# Side-chain replacements in a minibinder against nucleotide kinase

The target was nucleotide kinase, with this sequence: MENKYEYVNHPSHYTAGGVEAIDVIEAWDLNFNLGSVVKYISRAGKKPSGSLDKDHKQLEDLKKALWYMNREVERLAKLVDKSK

The starting minibinder was: MSSEEQIKALAMLLKIMFKALKKGASLEEGFKEFLEIVKKEMERRKKKSPKETFAEGIKDLKELKKKYQ

In silico complex, binder last:
């Protein structure tokens, strides 16, 4: 079960802090739009759940992530059209 | 990792997070579940067509936009 990779840069010694958005962005070489998606999802995930005010703030962050996701899709769609 | 794979992975993550929010489930646990999927996929190196991967991600995003816009 345990293997030598668990020391490295990743999750095994980050049990309390979890993985940061920057870790995903760097691991996947994400651009600004997709990096922003991860940023807002990470922010939503760090907020406690279980109250109406906190659920509202979580929803706002997820809506922001969705906005950047759609922005990236449209950017790619324009590139495909230009390569036509 | 290709742009199509990135979009599919993040679209799936958004779907998980919105579903968790709707059910009142923990977003933190949803995010952790996603990270385990990412870890496994990075280890496996899948042989999927990028075109199929992109189409799946776009479908998921359209559903989310319709529902939560």
């Amino acid at each position: 079960m345990e293997n030598k990779y668990e020391y490295v840069n990743h999750p095994s010694h980050y049990t309390a802090g979890g993985v940061e958005a920057i870790d995903v962005i760097e691991a996947w070489d994400l651009n600004f739009n997709l990096g922003s998606v991860v940023k807002y999802i990470s922010r939503a995930g760090k907020k406690p759940s279980g109250s109406l005010d906190k659920d509202h703030k979580q929803l706002e962050d997820l809506k922001k992530a969705l906005w950047y996701m759609n922005r990236e899709v449209e950017r790619l769609a324009k590139l495909v059209d230009k390569s036509k | 990792m290709s742009s199509e794979e990135q979009i599919k992975a993040l679209a799936m993550l958004l779907k998980i997070m919105f579903k968790a929010l709707k059910k009142g489930a923990s977003l933190e646990e949803g995010f952790k579940e996603f990270l385990e999927i990412v870890k496994k996929e990075m280890e496996r190196r899948k042989k999927k067509s990028p075109k199929e991967t992109f189409a799946e991600g776009i479908k998921d995003l359209k559903e989310l936009k319709k529902k939560y816009q």

All structures and effects on binding described here were predicted by computation, and none was measured.

## The first helix and its neighbours

The first variant put tryptophan in place of the binder's Met17, histidine in place of Ser26 and serine in place of Phe31. Met17 had rested against target Ile41 and Leu62, Phe31 had shared Ile41, and Ser26 sat in a loop without a steady partner. With these replacements, predicted affinity fell sharply. No reliable bound arrangement emerged, perhaps because the packing around target Ile41 was crowded on one side and emptied on the other.

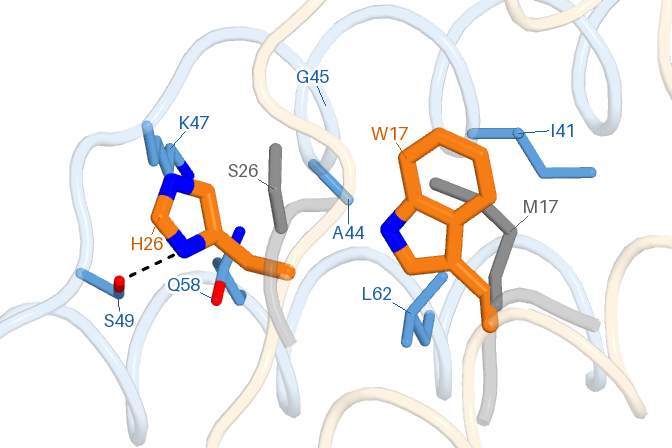
Tryptophan in place of Met17 and histidine in place of Ser26 near target Ile41, Gln58 and Leu62, with old side chains gray, new ones orange and target residues blue. These views use one predicted model apiece and draw its polar contacts as dashes; the text follows the consensus of the predictions, so the two can differ.

Next came arginine in place of both Leu10 and Phe54. Leu10 had nestled among target Trp28, Leu34, Val37, Val38 and Met69, while Phe54, on the third helix, grazed target Leu76. Compared with the parent, still the starting design, the pair was predicted to reduce affinity greatly. The binder could not be placed with confidence, and burying a charge at position 10 was the likeliest cause.

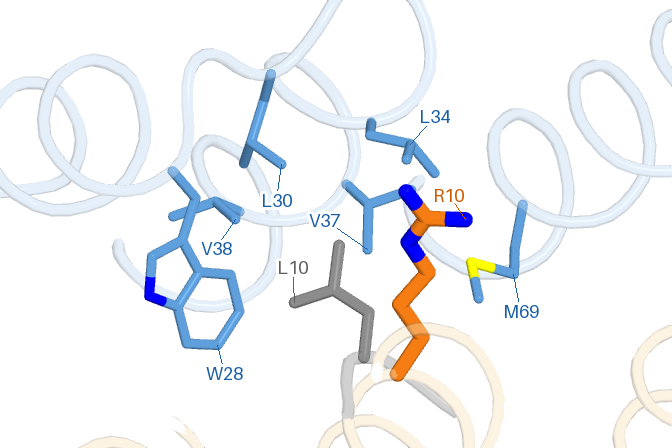
Arginine in place of Leu10, superposed on the parent's pose, among target Trp28, Leu34 and Val38.

Methionine in place of Phe18 altered a first-helix contact with target Leu59, Leu62 and Leu66. The modelled binder underperformed the parent by a wide margin. It had no trustworthy pose, so there were no contacts to explain the loss.

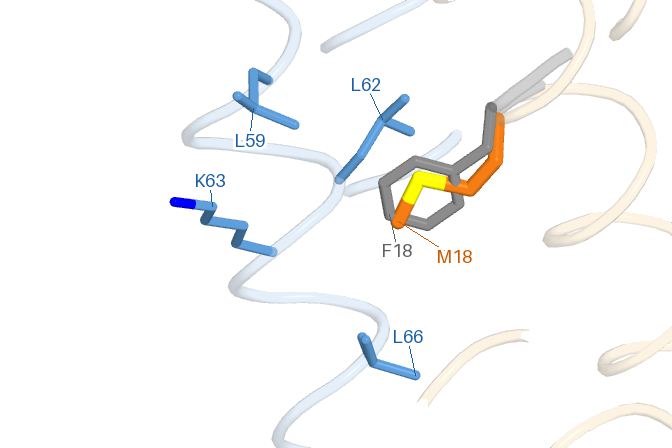
Methionine in place of Phe18 beside target Leu59, Leu62 and Leu66.

On the second helix, lysine went in place of Leu35, which had leaned on target Val19. Put simply, the binder was expected to stick about as before, and the parent was kept. The lysine only brushed Val19 and binder Ile7 picked up target Glu72, suggesting that close packing at position 35 was dispensable.

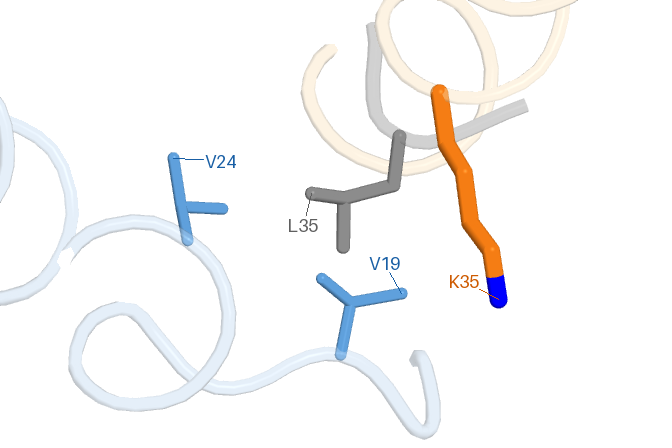
Lysine in place of Leu35 near target Val19 and Val24.

Tryptophan in place of Ile7 enlarged a first-helix residue lying against target Leu34, Met69 and Leu76. With this replacement, computed affinity dropped steeply. No convincing complex formed, possibly because the indole was too bulky for the site.

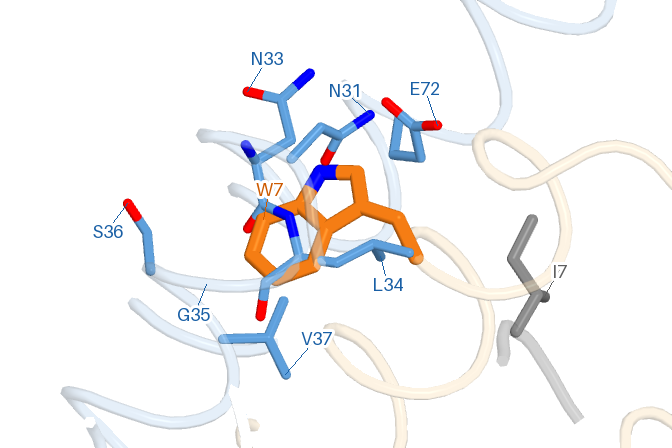
Tryptophan in place of Ile7, superposed on the parent's pose, near target Leu34, Val37 and Glu72.

## The amino terminus and the third helix

The next variant carried valine in place of Ser3, aspartate in place of Glu41 and glutamate in place of Lys62, one on each helix. None of the old residues had held a steady target contact. The combination was predicted to enhance affinity, and it became the parent. Val3 settled on target Leu76, Asp41 grazed target Trp28, and binder Lys65 reached target Leu66. The added nonpolar contact at position 3 may have helped, though no replacement was tested alone.

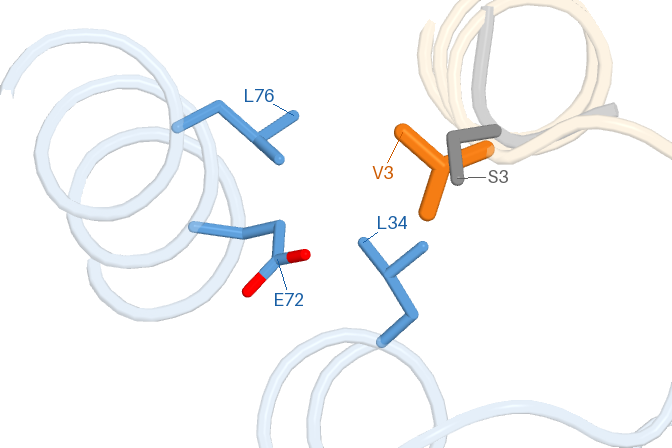
Valine in place of Ser3 near target Leu34, Glu72 and Leu76.

Methionine in place of Phe54 then came with glutamate in place of Lys65. Phe54 had skimmed target Val73 and Leu76, while Lys65 had touched target Leu66 and hydrogen-bonded to target Asn70. This variant outperformed the parent in predicted binding and was carried forward. Neither new residue kept a steady contact, and binder Ile58 and Leu61 also let go, while Leu10 lost target Met69. Meanwhile binder Val3 and Ile7 gained target Glu72, and binder Glu28 met target Gly45. Releasing the third helix may have let the other two seat better.

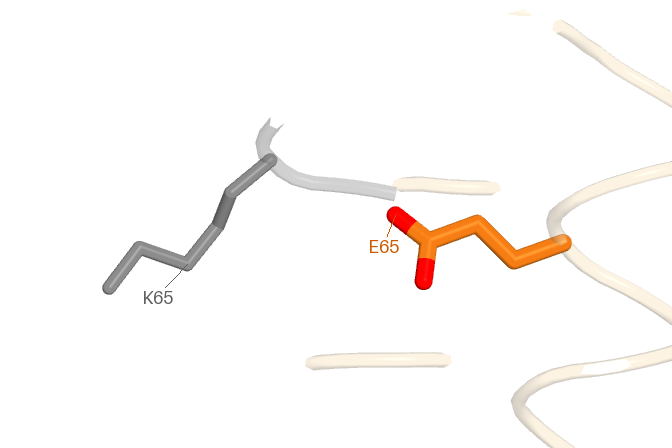
Glutamate in place of Lys65, with the old binder superposed on the new pose and no target residue near enough to draw.

## The hydrophobic face and its margins

Alanine went in place of both Leu14 and Leu21 on the first helix. Leu14 had contacted target Ile41, Ala65 and Leu66, and Leu21 had lain along target Asp55, Gln58, Leu59 and Leu62. In short, the binder was predicted to stick far less tightly. It found no dependable pose, probably because methyl groups could not fill the space the leucines had occupied.

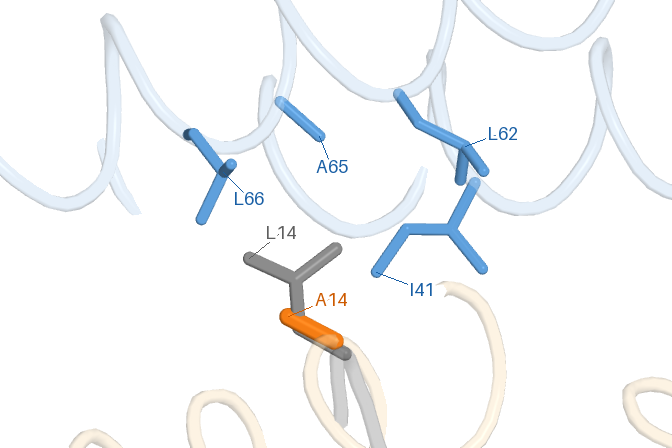
Alanine in place of Leu14 facing target Ile41, Leu62, Ala65 and Leu66.

Valine in place of Ile58 trimmed a third-helix residue that no longer had a steady partner. With this replacement, modelled affinity stayed about where it was, and the parent stood. Val58 likewise stayed off the target, which probably explained the indifference, although binder Leu10 lost target Trp28.

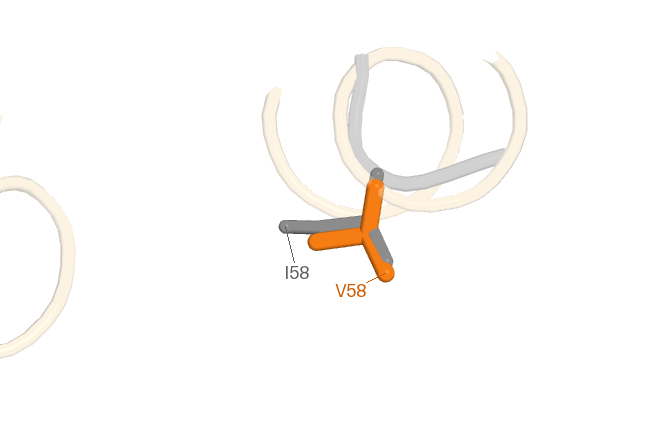
Valine in place of Ile58, with no target residue near enough to draw.

Another variant combined valine in place of Ile7, phenylalanine in place of Leu10 and tryptophan in place of Phe34. On the target, Ile7 had touched Leu34, Met69 and Glu72; Leu10 had touched Trp28, Leu30, Leu34, Val37 and Val38; and the second helix's Phe34 had touched Val24 and Trp28. Relative to the parent, the set was predicted to reduce affinity severely. The complex could not be modelled reliably, and two enlarged side chains may have competed for room beside target Trp28.

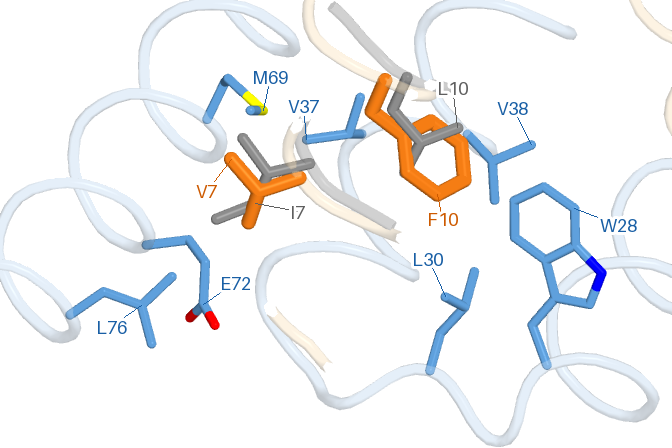
Phenylalanine in place of Leu10 and valine in place of Ile7 near target Trp28, Val38 and Met69.

Methionine in place of Phe18 came up again, now in a parent whose ring touched only target Leu59 and Leu62. The modelled binder performed like the parent and was not adopted. Met18 kept both contacts, while target Leu62 gained binder Leu14 and lost binder Leu21. The cost of this replacement apparently depended on the rest of the binder, though the contacts did not establish why.

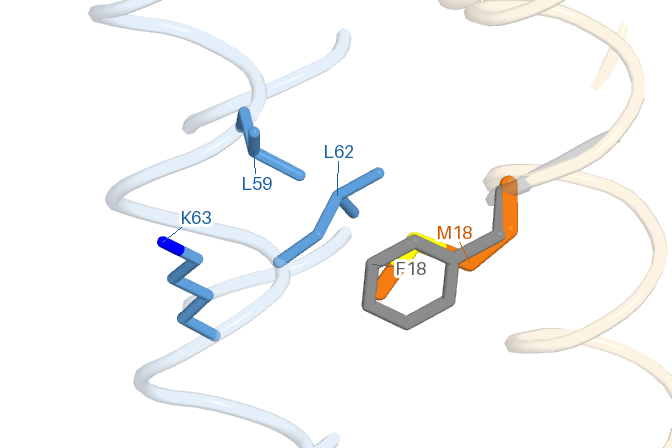
Methionine in place of Phe18 beside target Leu59, Leu62 and Lys63.

Tyrosine in place of Leu10 was paired with aspartate in place of Phe18. The leucine had occupied the target's patch between Trp28 and Val38, and the phenylalanine had covered target Leu59 and Leu62. Simply put, the binder was expected to hold much less tightly. No credible pose remained, plausibly because both replacements brought polar groups to greasy surfaces, with extra bulk at position 10.

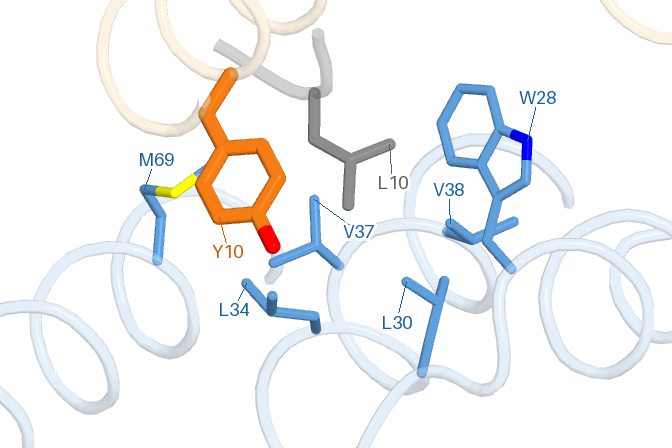
Tyrosine in place of Leu10, superposed on the parent's pose, among target Trp28, Leu34 and Val38.

Phenylalanine in place of Ile7 came with alanine in place of Leu35. Ile7 had met target Leu34, Met69 and Glu72, whereas Leu35 only skirted target Glu20 and Val24. With both replacements, predicted affinity was essentially unchanged, and the parent was retained. Phe7 lay against target Met69, Glu72 and Val73, and Ala35 touched target Val19. Position 7 thus seemed able to house a single ring in this setting.

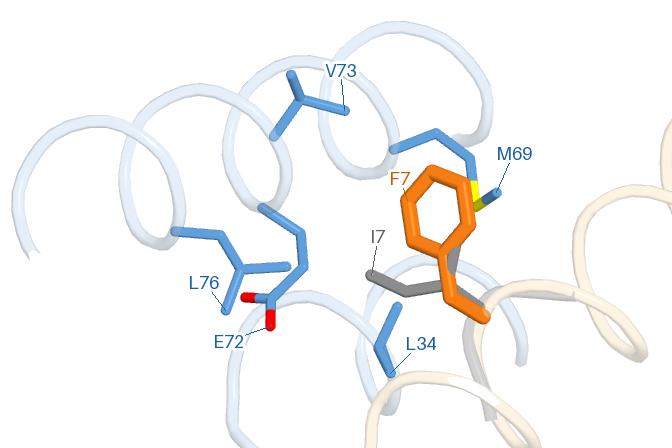
Phenylalanine in place of Ile7 near target Met69, Glu72 and Val73.

The next variant had proline in place of Ala11, tyrosine in place of Phe18 and aspartate in place of Glu28. Ala11 had grazed target Met69, Phe18 had covered target Leu59 and Leu62, and Glu28 had rested on target Gly45. Against the parent, these were predicted to reduce affinity. Pro11 pressed on Met69, but Tyr18 only brushed Leu62. Asp28 formed a salt bridge with target Lys46 while approaching the like charge of target Glu20. Proline strain in the first helix, poorer packing or repulsion could each have contributed.

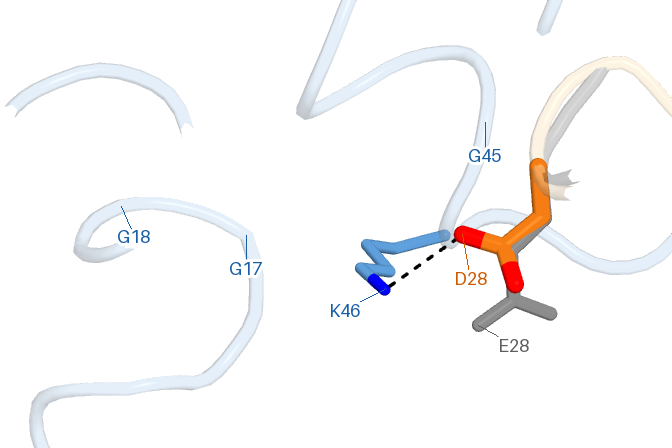
Aspartate in place of Glu28 near target Gly45 and Lys46.

Tryptophan in place of Met17 was then tried alone, at the contact with target Ile41 and Leu62. The binder fell far short of the parent in computed affinity. It could not be confidently positioned, suggesting that a space suited to flexible methionine would not take a broad, rigid ring.

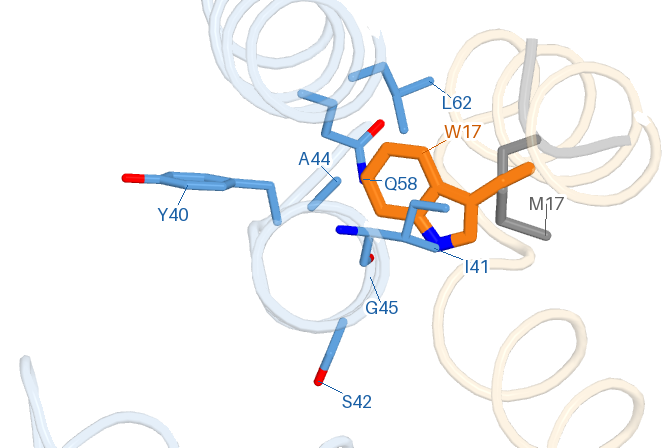
Tryptophan in place of Met17, superposed on the parent's pose, near target Ile41 and Leu62.

## Around target Trp28 and Leu59

On the second helix, isoleucine went in place of Leu35 and histidine in place of Asp41. Leu35 had lightly touched target Glu20 and Val24, and Asp41 had hydrogen-bonded to target Trp28. In plain terms, the binder was predicted to stick much as before, so the parent stayed. Ile35 leaned on Glu20, and His41 kept the hydrogen bond while also lying against Trp28. Any gain may have been offset as binder Leu10 lost that tryptophan and binder Val3 lost target Glu72.

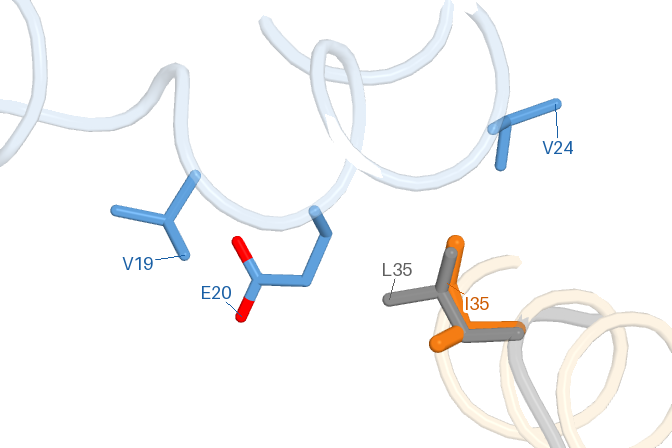
Isoleucine in place of Leu35 near target Val19, Glu20 and Val24.

Valine in place of Leu13, glutamine in place of Leu21 and valine in place of Lys32 arrived together. Leu13 had touched target Ile41, Leu21 had met target Asp55, Gln58, Leu59 and Leu62, and Lys32 had no steady partner. With these replacements, predicted affinity fell. Val13 kept Ile41, Gln21 retained only the two leucines, and Val32 skimmed target Tyr14, Thr15 and Ala16. Thinner, more polar packing along the first helix was a plausible cause, though contacts also shifted elsewhere.

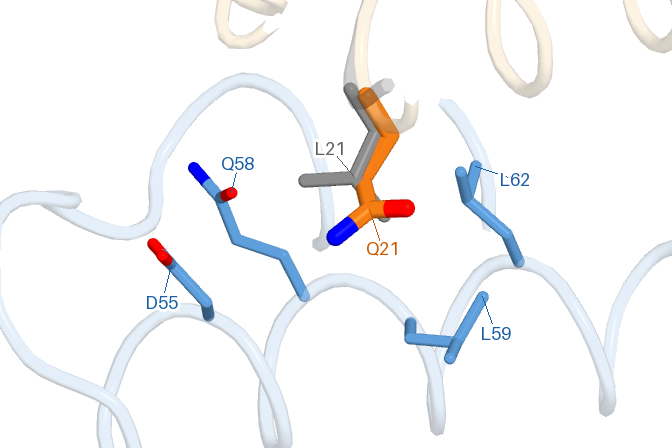
Glutamine in place of Leu21 beside target Asp55, Gln58, Leu59 and Leu62.

Leucine in place of Gly57 added a side chain at a third-helix position with no steady target contact. Compared with the parent, it was predicted to enhance affinity, and it was kept. Leu57 reached target Trp28, while binder Val3 lost target Leu76. The leucine probably helped bury the indole, and may also have steadied the helix, since glycine is a poor helix former.

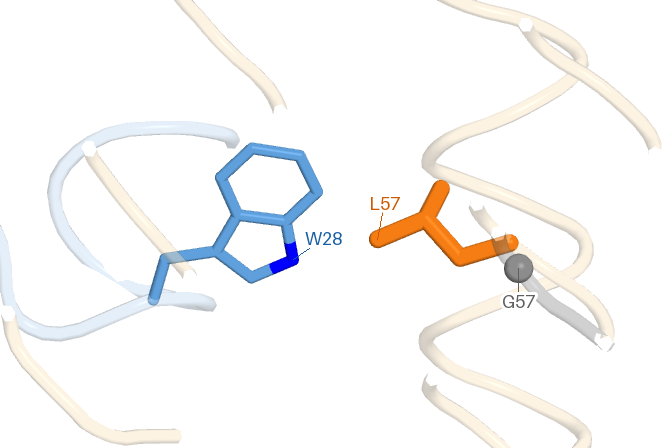
Leucine in place of Gly57 beside target Trp28.

## The whole interface

That last variant was the best overall, with a confidently modelled interface and predicted binding far better than the start. It carried Val3, Asp41, Met54, Leu57, Glu62 and Glu65.

Its sequence was: MSVEEQIKALAMLLKIMFKALKKGASLEEGFKEFLEIVKKDMERRKKKSPKETMAELIKDLEELEKKYQ

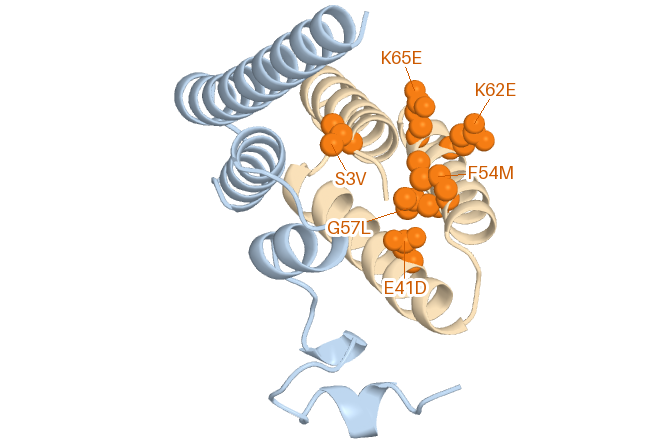
The final complex, with the target pale blue, the binder pale orange and side chains that differ from the start as orange spheres.

Against this target, the predictions favored a hydrophobic stripe on the binder's first helix, made of Ile7, Leu10, Leu13, Leu14, Met17, Phe18 and Leu21, covering the target's Leu34, Ile41, Leu59, Leu62, Leu66 and Met69. Binder Phe31 supported it at target Ile41. They also favored surrounding target Trp28 with the binder's nonpolar Leu10, Phe34, Val38 and Leu57, along with hydrogen bonds from Gln6 and Asp41. Binder position 35 accepted varied side chains, and the third helix's original contacts appeared dispensable. Phenylalanine at 7 and methionine at 18 were tolerated in a later parent.

The predictions disfavored tryptophan at binder positions 7 and 17. On the weaker evidence of combined replacements, they also argued against charged or aromatic residues at 10, polar residues at 18 or 21, alanine at 14 and 21, and proline within the first helix.